User: The target is a bacterial Fido domain-containing protein: MEDIIFLSVDDVLLLHTDTIEIGCGSYGIRDHSLLDAAVAMPRQQFGGDYLHQDLPGMAASHMFHISQSHPFIYGSKRTAVLSDLVFLSLNGIRELPDPNELERVTLQVAAGEMGKDVSTRWIRNQVSGKK

The starting antibody Fv, numbered sequentially along each chain, is: VH: QITLKESGPTLVKPTQTLTLTCSFSGFSLDDFFLTVGWIRQPPGKALEWLALIRANDRTFHTTSLKTRLTISKDTSKNQVVLTMTNMDPVDTATYYCAREPRFTFLIEDNPPIWGQGTTVTVSS VL: ELVLTQPPSVSAAPGQKVTISCSGSSSNDGGYGVSWYQQLPGTAPKLLIYDSNKRLSGIPDRFSGSKSGTSATLGITGLQTGDEADYYCGTYDFSEGRYVFGGGTELTVL

The two are predicted to dock like this:
Amino acid sequence: MEDIIFLSVDDVLLLHTDTIEIGCGSYGIRDHSLLDAAVAMPRQQFGGDYLHQDLPGMAASHMFHISQSHPFIYGSKRTAVLSDLVFLSLNGIRELPDPNELERVTLQVAAGEMGKDVSTRWIRNQVSGKK
Amino acid sequence: QITLKESGPTLVKPTQTLTLTCSFSGFSLDDFFLTVGWIRQPPGKALEWLALIRANDRTFHTTSLKTRLTISKDTSKNQVVLTMTNMDPVDTATYYCAREPRFTFLIEDNPPIWGQGTTVTVSS
Amino acid sequence: ELVLTQPPSVSAAPGQKVTISCSGSSSNDGGYGVSWYQQLPGTAPKLLIYDSNKRLSGIPDRFSGSKSGTSATLGITGLQTGDEADYYCGTYDFSEGRYVFGGGTELTVL
């Protein structure tokens, strides 16, 4: 039995506060419903089983849905990156995706240039190919 | 074992700058998951959150005192420093530092821990 | 700007139940988790409840928390004289990037 640690809305909001440059950004939620939905995606279940079948898939769900739904006035893409990395780390993944590469993938997702399936496979390969 | 202790002057004059140091042990502020903050309590009055600092040097301050407060850390010394300018008698309070986990999922294993507090009197 | 309002005092006899309310002041307080702290005389505050309704390990189950809309409630049953303390609610105001405490409630056990 896996005891998966999921990020709450408050946890993601705290990560968001890291994305705002001192004196430059805004701590605003653009759409609370989009934020709630994006944060709920990794734990989504069907028939009692998680829809996303492994830790990399759940982390990719954070990255994809936060970056695509754009729930913050500023910093949604950076929050998506942080949520992915923090989720993996707190659930025991020690070799994380490179943050710079993950940011590049996240920009492509936000621009509609990379889909959920491709970005999920990329994240999964980053963690499994190292060990 | 985790401990925090506040130190600094117990008496300052109006207009002076207060500098308080939180010395801690049993954890590192290089830890992404932890924060250290400052809270004060005037005699017989409510708690007032002042500021916090994180491992990535992000700082947050209460809005009403933002221009008067600076918070910094020295990770090698396990210290967090609060500086407050232009002290006034209304700033007389007990000042606490506290280590808190950043995220709700950490609270059970890393409950907030407060120092014993240091009382600062600002006499006119 | 978020303000958390608590009654200044409450009282009840030993064995009784009390509730302490914590009401948000504005529309921007929209569902953030609320913490409850106990401050015994002469001591630093101690966390009792976090995320509105989760009791920290070691806290007796006669302490409970709940939240509905912009209002949170701390419940204490089976009151004991040792429960006589100041109680504070608190929450993070993410729109302002700051933490906010309520004004505190003095509980007297008569």

All structures and outcomes here are computed predictions, not measurements.

Heavy-chain Arg58 hydrogen-bonds to the backbone of target Asp18 and Ile20, while light-chain Gly30 makes no steady contact. Is my colleague right that Arg58Glu with Gly30Glu weakens predicted binding?

Advisor: Yes, greatly, and the mutant has no reliable pose. Glutamate near target Asp18 is probably repelled, though either mutation could contribute. The starting design remains the parent.

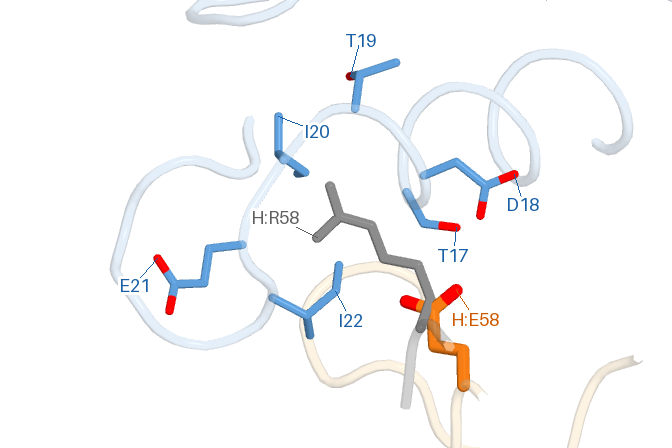
Heavy-chain Arg58Glu near target Asp18, Ile20 and Glu21, with the old side chain gray, the new one orange and target residues blue. Here and below, any dashes link polar atoms that lie close in one sampled model; the discussion ignores those that don't recur across predictions.

User: Light-chain Gly97, in CDR-L3, has no steady partner. Would Gly97Arg make a stronger or weaker predicted binder?

Advisor: Stronger, and it becomes the parent. Arg97 forms a salt bridge with target Glu21, as do heavy-chain Arg54 and Arg58 when the pose shifts, although some hydrogen bonds to target Thr17 and Asp18 disappear. A side chain that reaches this helix probably helps.

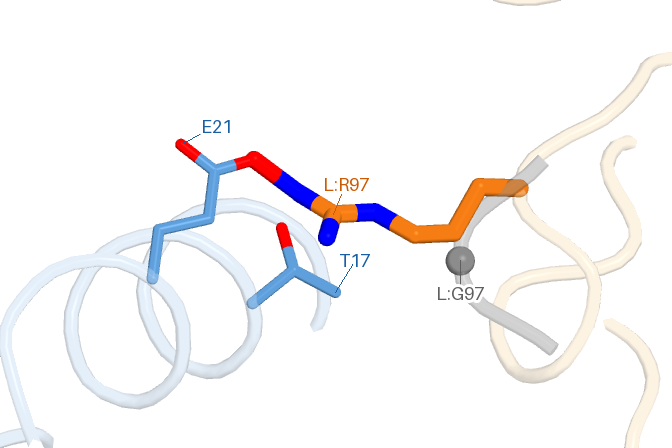
Light-chain Gly97Arg with target Thr17 and Glu21.

User: Light-chain Gly31 only grazes target Asp10. If I drop Gly31Asn from the panel, do I miss a better predicted binder?

Advisor: No, modelled binding is about the same. The asparagine finds no lasting contact, and the parent stays.

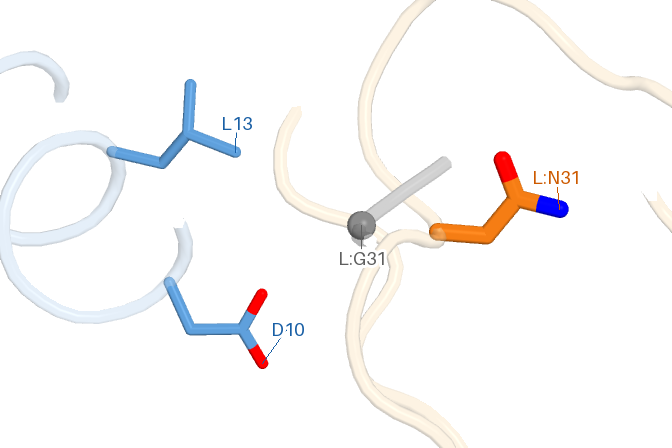
Light-chain Gly31Asn with target Asp10 and Leu13.

User: Light-chain Arg97 pairs with target Glu21. Is Arg97His deleterious to predicted binding?

Advisor: No, it is predicted to be neutral. Histidine rests against target Thr17 instead, suggesting that packing can substitute for this salt bridge. The parent keeps arginine.

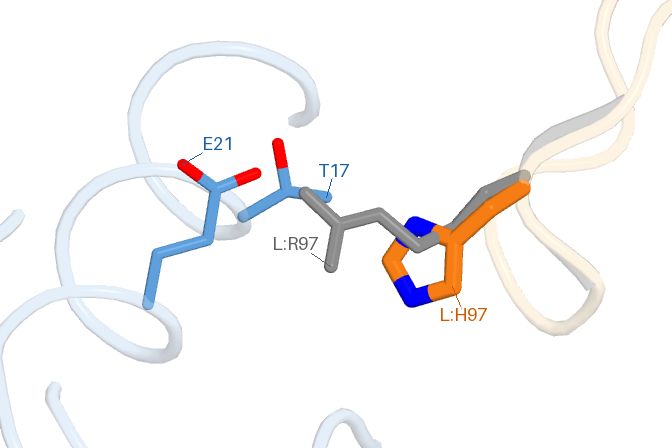
Light-chain Arg97His with target Thr17 and Glu21.

User: Heavy-chain Phe32 brushes target Asp18, and light-chain Ser95 lies against target Tyr27. My colleague expects Phe32Leu with Ser95Gly to bind more poorly. Do you agree?

Advisor: No, predicted binding is comparable, so the parent stands. Leu32 has no steady contact and Gly95 hardly reaches target Tyr27, so neither original side chain seems essential.

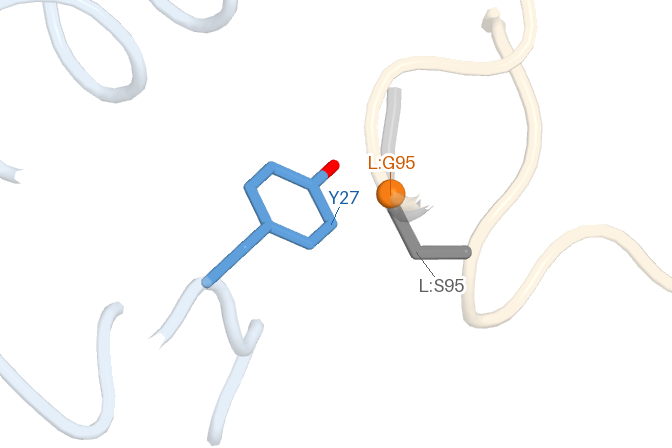
Light-chain Ser95Gly with target Tyr27.

User: In CDR-H3, heavy-chain Arg102 touches target Leu14 and pairs with Asp18, while heavy-chain Phe105 contacts target Leu7, Asp11, Val86 and Leu90. Would Arg102Leu with Phe105Ser be stronger or weaker?

Advisor: Much stronger in the predictions, making this the new parent. Leu102 still meets target Leu14, and Ser105 hydrogen-bonds to target Asp11 through both backbone and side chain. Heavy-chain Phe33 gains target Ser89 and Leu90, and heavy-chain Arg58 pairs with target Asp18, though heavy-chain Thr104 loses hydrogen bonds. Leucine plausibly suits its nonpolar neighbour and serine its acidic one, but their contributions cannot be separated.

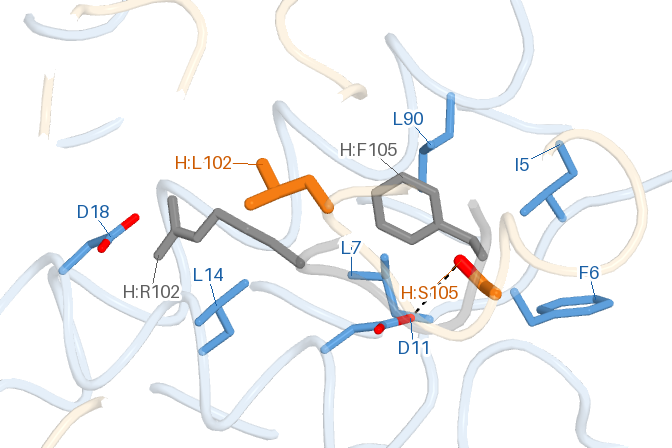
Heavy-chain Arg102Leu and Phe105Ser with target Asp11, Leu14, Asp18 and Leu90.

User: The backbone of light-chain Gly33 hydrogen-bonds to target Asp10. Would skipping Gly33Asn mean missing an improvement?

Advisor: No, computed binding is similar. Asparagine touches and hydrogen-bonds to target Asp10, but light-chain Tyr32 loses target Leu13, perhaps cancelling any gain. Glycine stays.

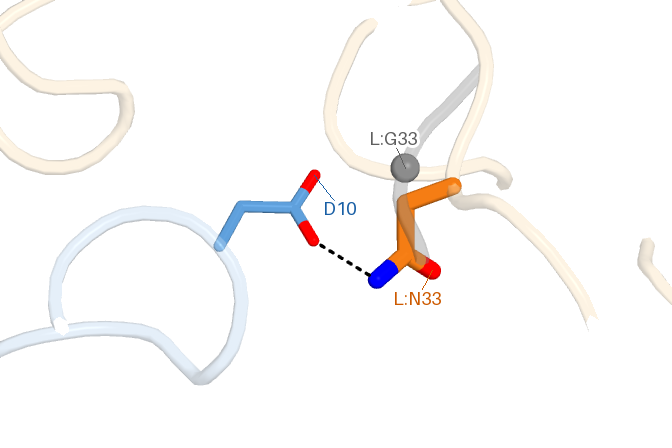
Light-chain Gly33Asn with target Asp10.

User: Heavy-chain Arg54 forms a salt bridge with target Asp18, and light-chain Asn28 skims target His32. Is Arg54Tyr with Asn28Gln deleterious?

Advisor: Yes, predicted binding falls, and neither is kept. Tyr54 only grazes target Leu14 and Gln28 has no steady partner. The lost salt bridge is the likeliest cause, though the pair leaves that uncertain.

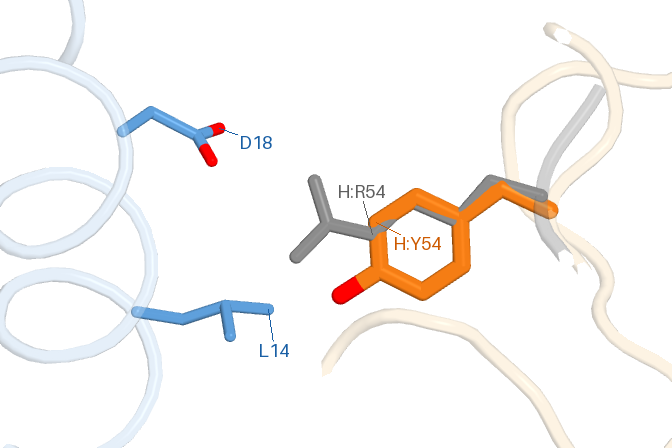
Heavy-chain Arg54Tyr with target Leu14 and Asp18.

User: Heavy-chain Phe103 nestles against target Asp11, Leu14, Leu15 and Val86, while heavy-chain Ser105 hydrogen-bonds to that Asp11. Is Phe103Tyr with Ser105Trp poorer than the parent, as my colleague expects?

Advisor: Yes, it is predicted to be far poorer and is set aside. Without a trustworthy pose, its contacts are unknown. A hydroxyl may suit the nonpolar patch badly, or tryptophan may crowd target Asp11.

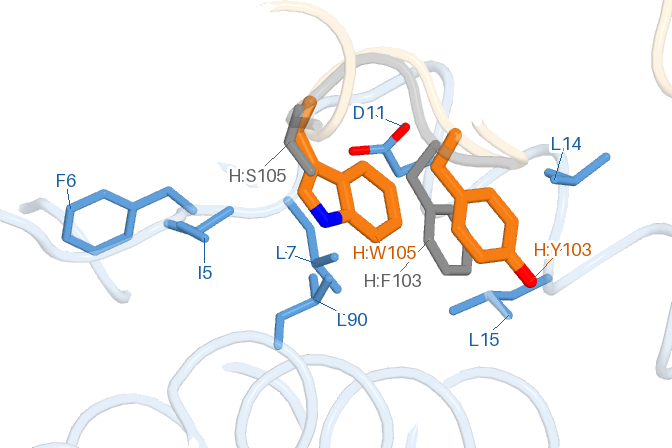
Heavy-chain Phe103Tyr and Ser105Trp laid onto the parent's pose, near target Asp11, Leu14 and Leu15.

User: Light-chain Tyr32 contacts target Val9, Leu13 and Leu35, and hydrogen-bonds to target His32 and, through its backbone, Asp10. Would you call Tyr32Trp stronger or weaker?

Advisor: Neither; modelled binding is comparable, and tyrosine stays. Tryptophan only brushes target Asp10, Leu13 and Tyr27, so the contacts do not explain why it is tolerated.

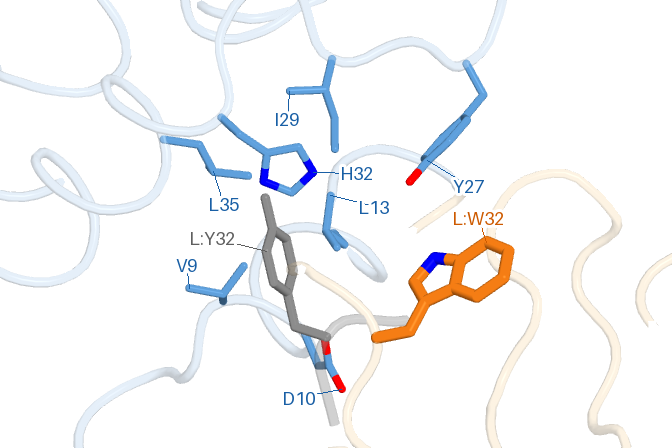
Light-chain Tyr32Trp with target Asp10, Leu13, Tyr27 and His32.

User: The backbone of heavy-chain Thr104 hydrogen-bonds to target Asp11, and light-chain Tyr32 has the contacts just described. I'm tempted to drop Thr104Lys with Tyr32His. Would I miss a better binder?

Advisor: Yes, keep it; predicted binding improves, and it becomes the parent. Lys104 retains the backbone bond and adds packing and a salt bridge with target Asp10. Light-chain His32 keeps its backbone bond to target Asp10 and hydrogen-bonds to target Tyr27. The new charge pair plausibly helps, but histidine may contribute too.

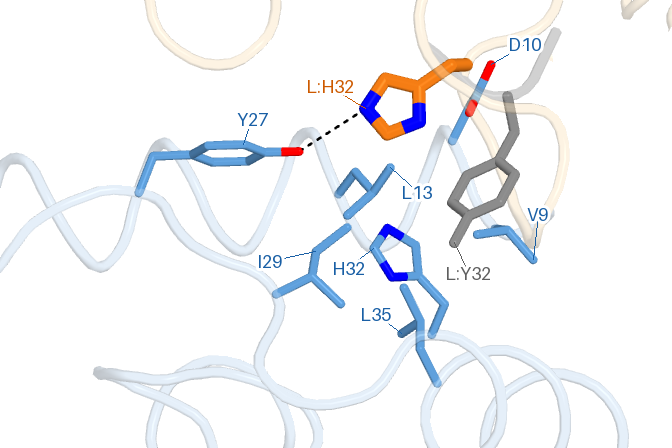
Light-chain Tyr32His with target Asp10, Tyr27 and His32.

User: Light-chain Ser95 sits against target Tyr27. Is Ser95Met deleterious?

Advisor: No, the prediction is neutral, and serine stays. Methionine meets the same ring, while light-chain His32 loses its backbone bond to target Asp10. Extra bulk apparently offers no net benefit.

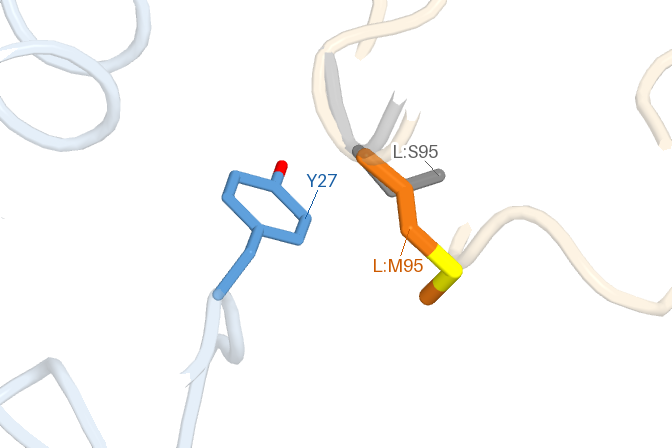
Light-chain Ser95Met with target Tyr27.

User: Light-chain Phe94 spans target Asp10, Leu13, Leu14, Thr17 and Tyr27, and light-chain Arg97 touches target Thr17 and pairs with Glu21. My colleague predicts poorer binding for Phe94Ser with Arg97Gly. What is your opinion?

Advisor: Your colleague is right: predicted binding drops sharply, so the parent stands. Ser94 retains only target Tyr27, and Gly97 just grazes target Ile22. Heavy-chain Arg58 also loses its salt bridge to target Glu21. Shrinking both side chains probably removes much of CDR-L3's grip.

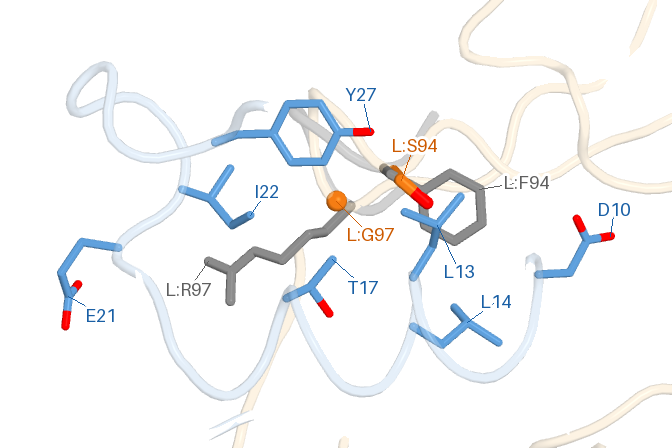
Light-chain Phe94Ser and Arg97Gly with target Leu13, Leu14, Glu21 and Tyr27.

User: Light-chain Gly31 now lightly touches target Val9, Asp10 and Leu13, and light-chain Phe94 has that same broad footprint. Is Gly31Asn with Phe94Ile stronger or weaker?

Advisor: Weaker, as modelled, and it is not kept. Asn31 meets target Val9, while Ile94 holds target Asp10 and Leu13 but loses Leu14, Thr17 and Tyr27. Since Gly31Asn alone is neutral in an earlier parent, the missing ring is the likelier cause.

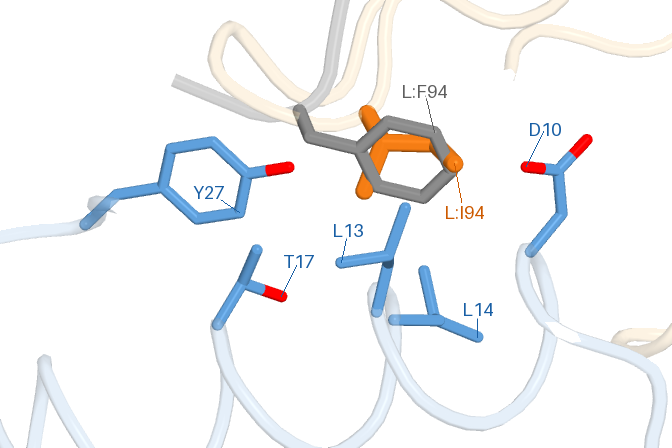
Light-chain Phe94Ile with target Asp10, Leu13, Leu14, Thr17 and Tyr27.

User: Heavy-chain Lys104 pairs with target Asp10, and its backbone bonds to target Asp11. Would dropping Lys104Tyr cost me a better binder?

Advisor: No, drop it; predicted binding declines. Tyrosine preserves the packing and backbone bond but loses the salt bridge, and some contacts elsewhere with target Asp10 and Glu21 go too. Positive charge appears to matter here.

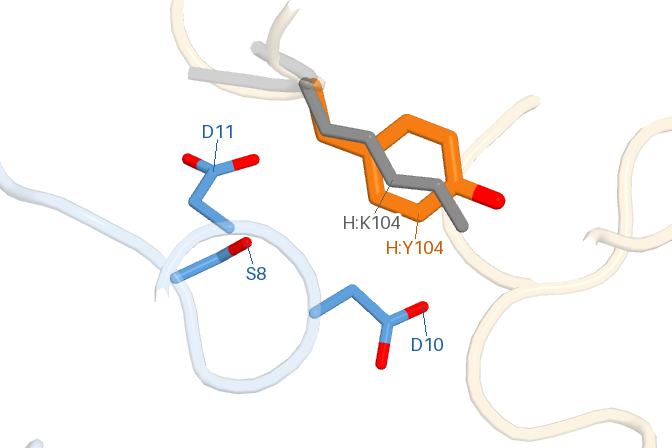
Heavy-chain Lys104Tyr with target Ser8, Asp10 and Asp11.

User: Heavy-chain Phe103 still contacts target Asp11, Leu14, Leu15 and Val86. Is Phe103Asn deleterious?

Advisor: Yes, severely so in the predictions, with no dependable pose. A small polar amide probably cannot replace a ring on this largely nonpolar surface.

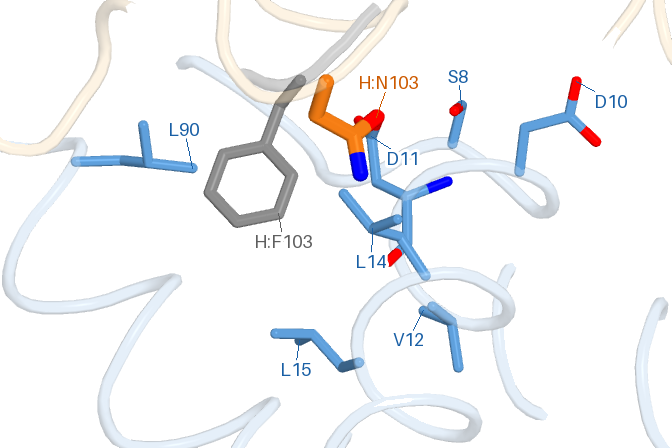
Heavy-chain Phe103Asn laid onto the parent's pose, near target Asp11, Leu14 and Leu15.

User: Which design comes out best?

Advisor: The one carrying heavy-chain Arg102Leu, Thr104Lys and Phe105Ser with light-chain Tyr32His and Gly97Arg. It has a confidently modelled interface and is predicted to bind far better than the start: VH: QITLKESGPTLVKPTQTLTLTCSFSGFSLDDFFLTVGWIRQPPGKALEWLALIRANDRTFHTTSLKTRLTISKDTSKNQVVLTMTNMDPVDTATYYCAREPLFKSLIEDNPPIWGQGTTVTVSS VL: ELVLTQPPSVSAAPGQKVTISCSGSSSNDGGHGVSWYQQLPGTAPKLLIYDSNKRLSGIPDRFSGSKSGTSATLGITGLQTGDEADYYCGTYDFSERRYVFGGGTELTVL

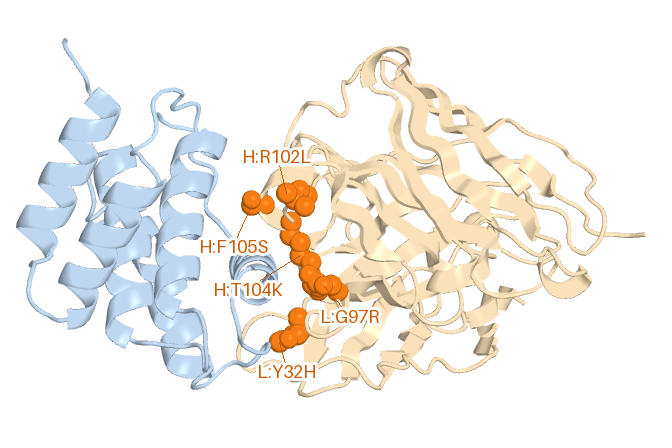
The final complex, with the target pale blue, the binder pale orange and side chains differing from the start as orange spheres.

User: What does this target want from a binder?

Advisor: The predictions favor nonpolar packing around target Leu13, Leu14 and Leu15, flanked by partners for that helix's acidic residues. Phenylalanines at heavy-chain 103 and light-chain 94 supply the packing, joined by heavy-chain Leu102. Heavy-chain Lys104, Arg54 and Arg58 offer positive charge to target Asp10, Asp18 and Glu21, while small, polar heavy-chain Ser105 hydrogen-bonds to target Asp11. Light-chain 97 benefits from a side chain that reaches the helix, whether arginine or histidine.

The predictions argue against replacing either phenylalanine with something smaller or more polar, or trading those heavy-chain positive charges for neutral or acidic residues, though much of this evidence comes from paired mutations. Added bulk at light-chain 31, 32, 33 or 95 brings no predicted gain.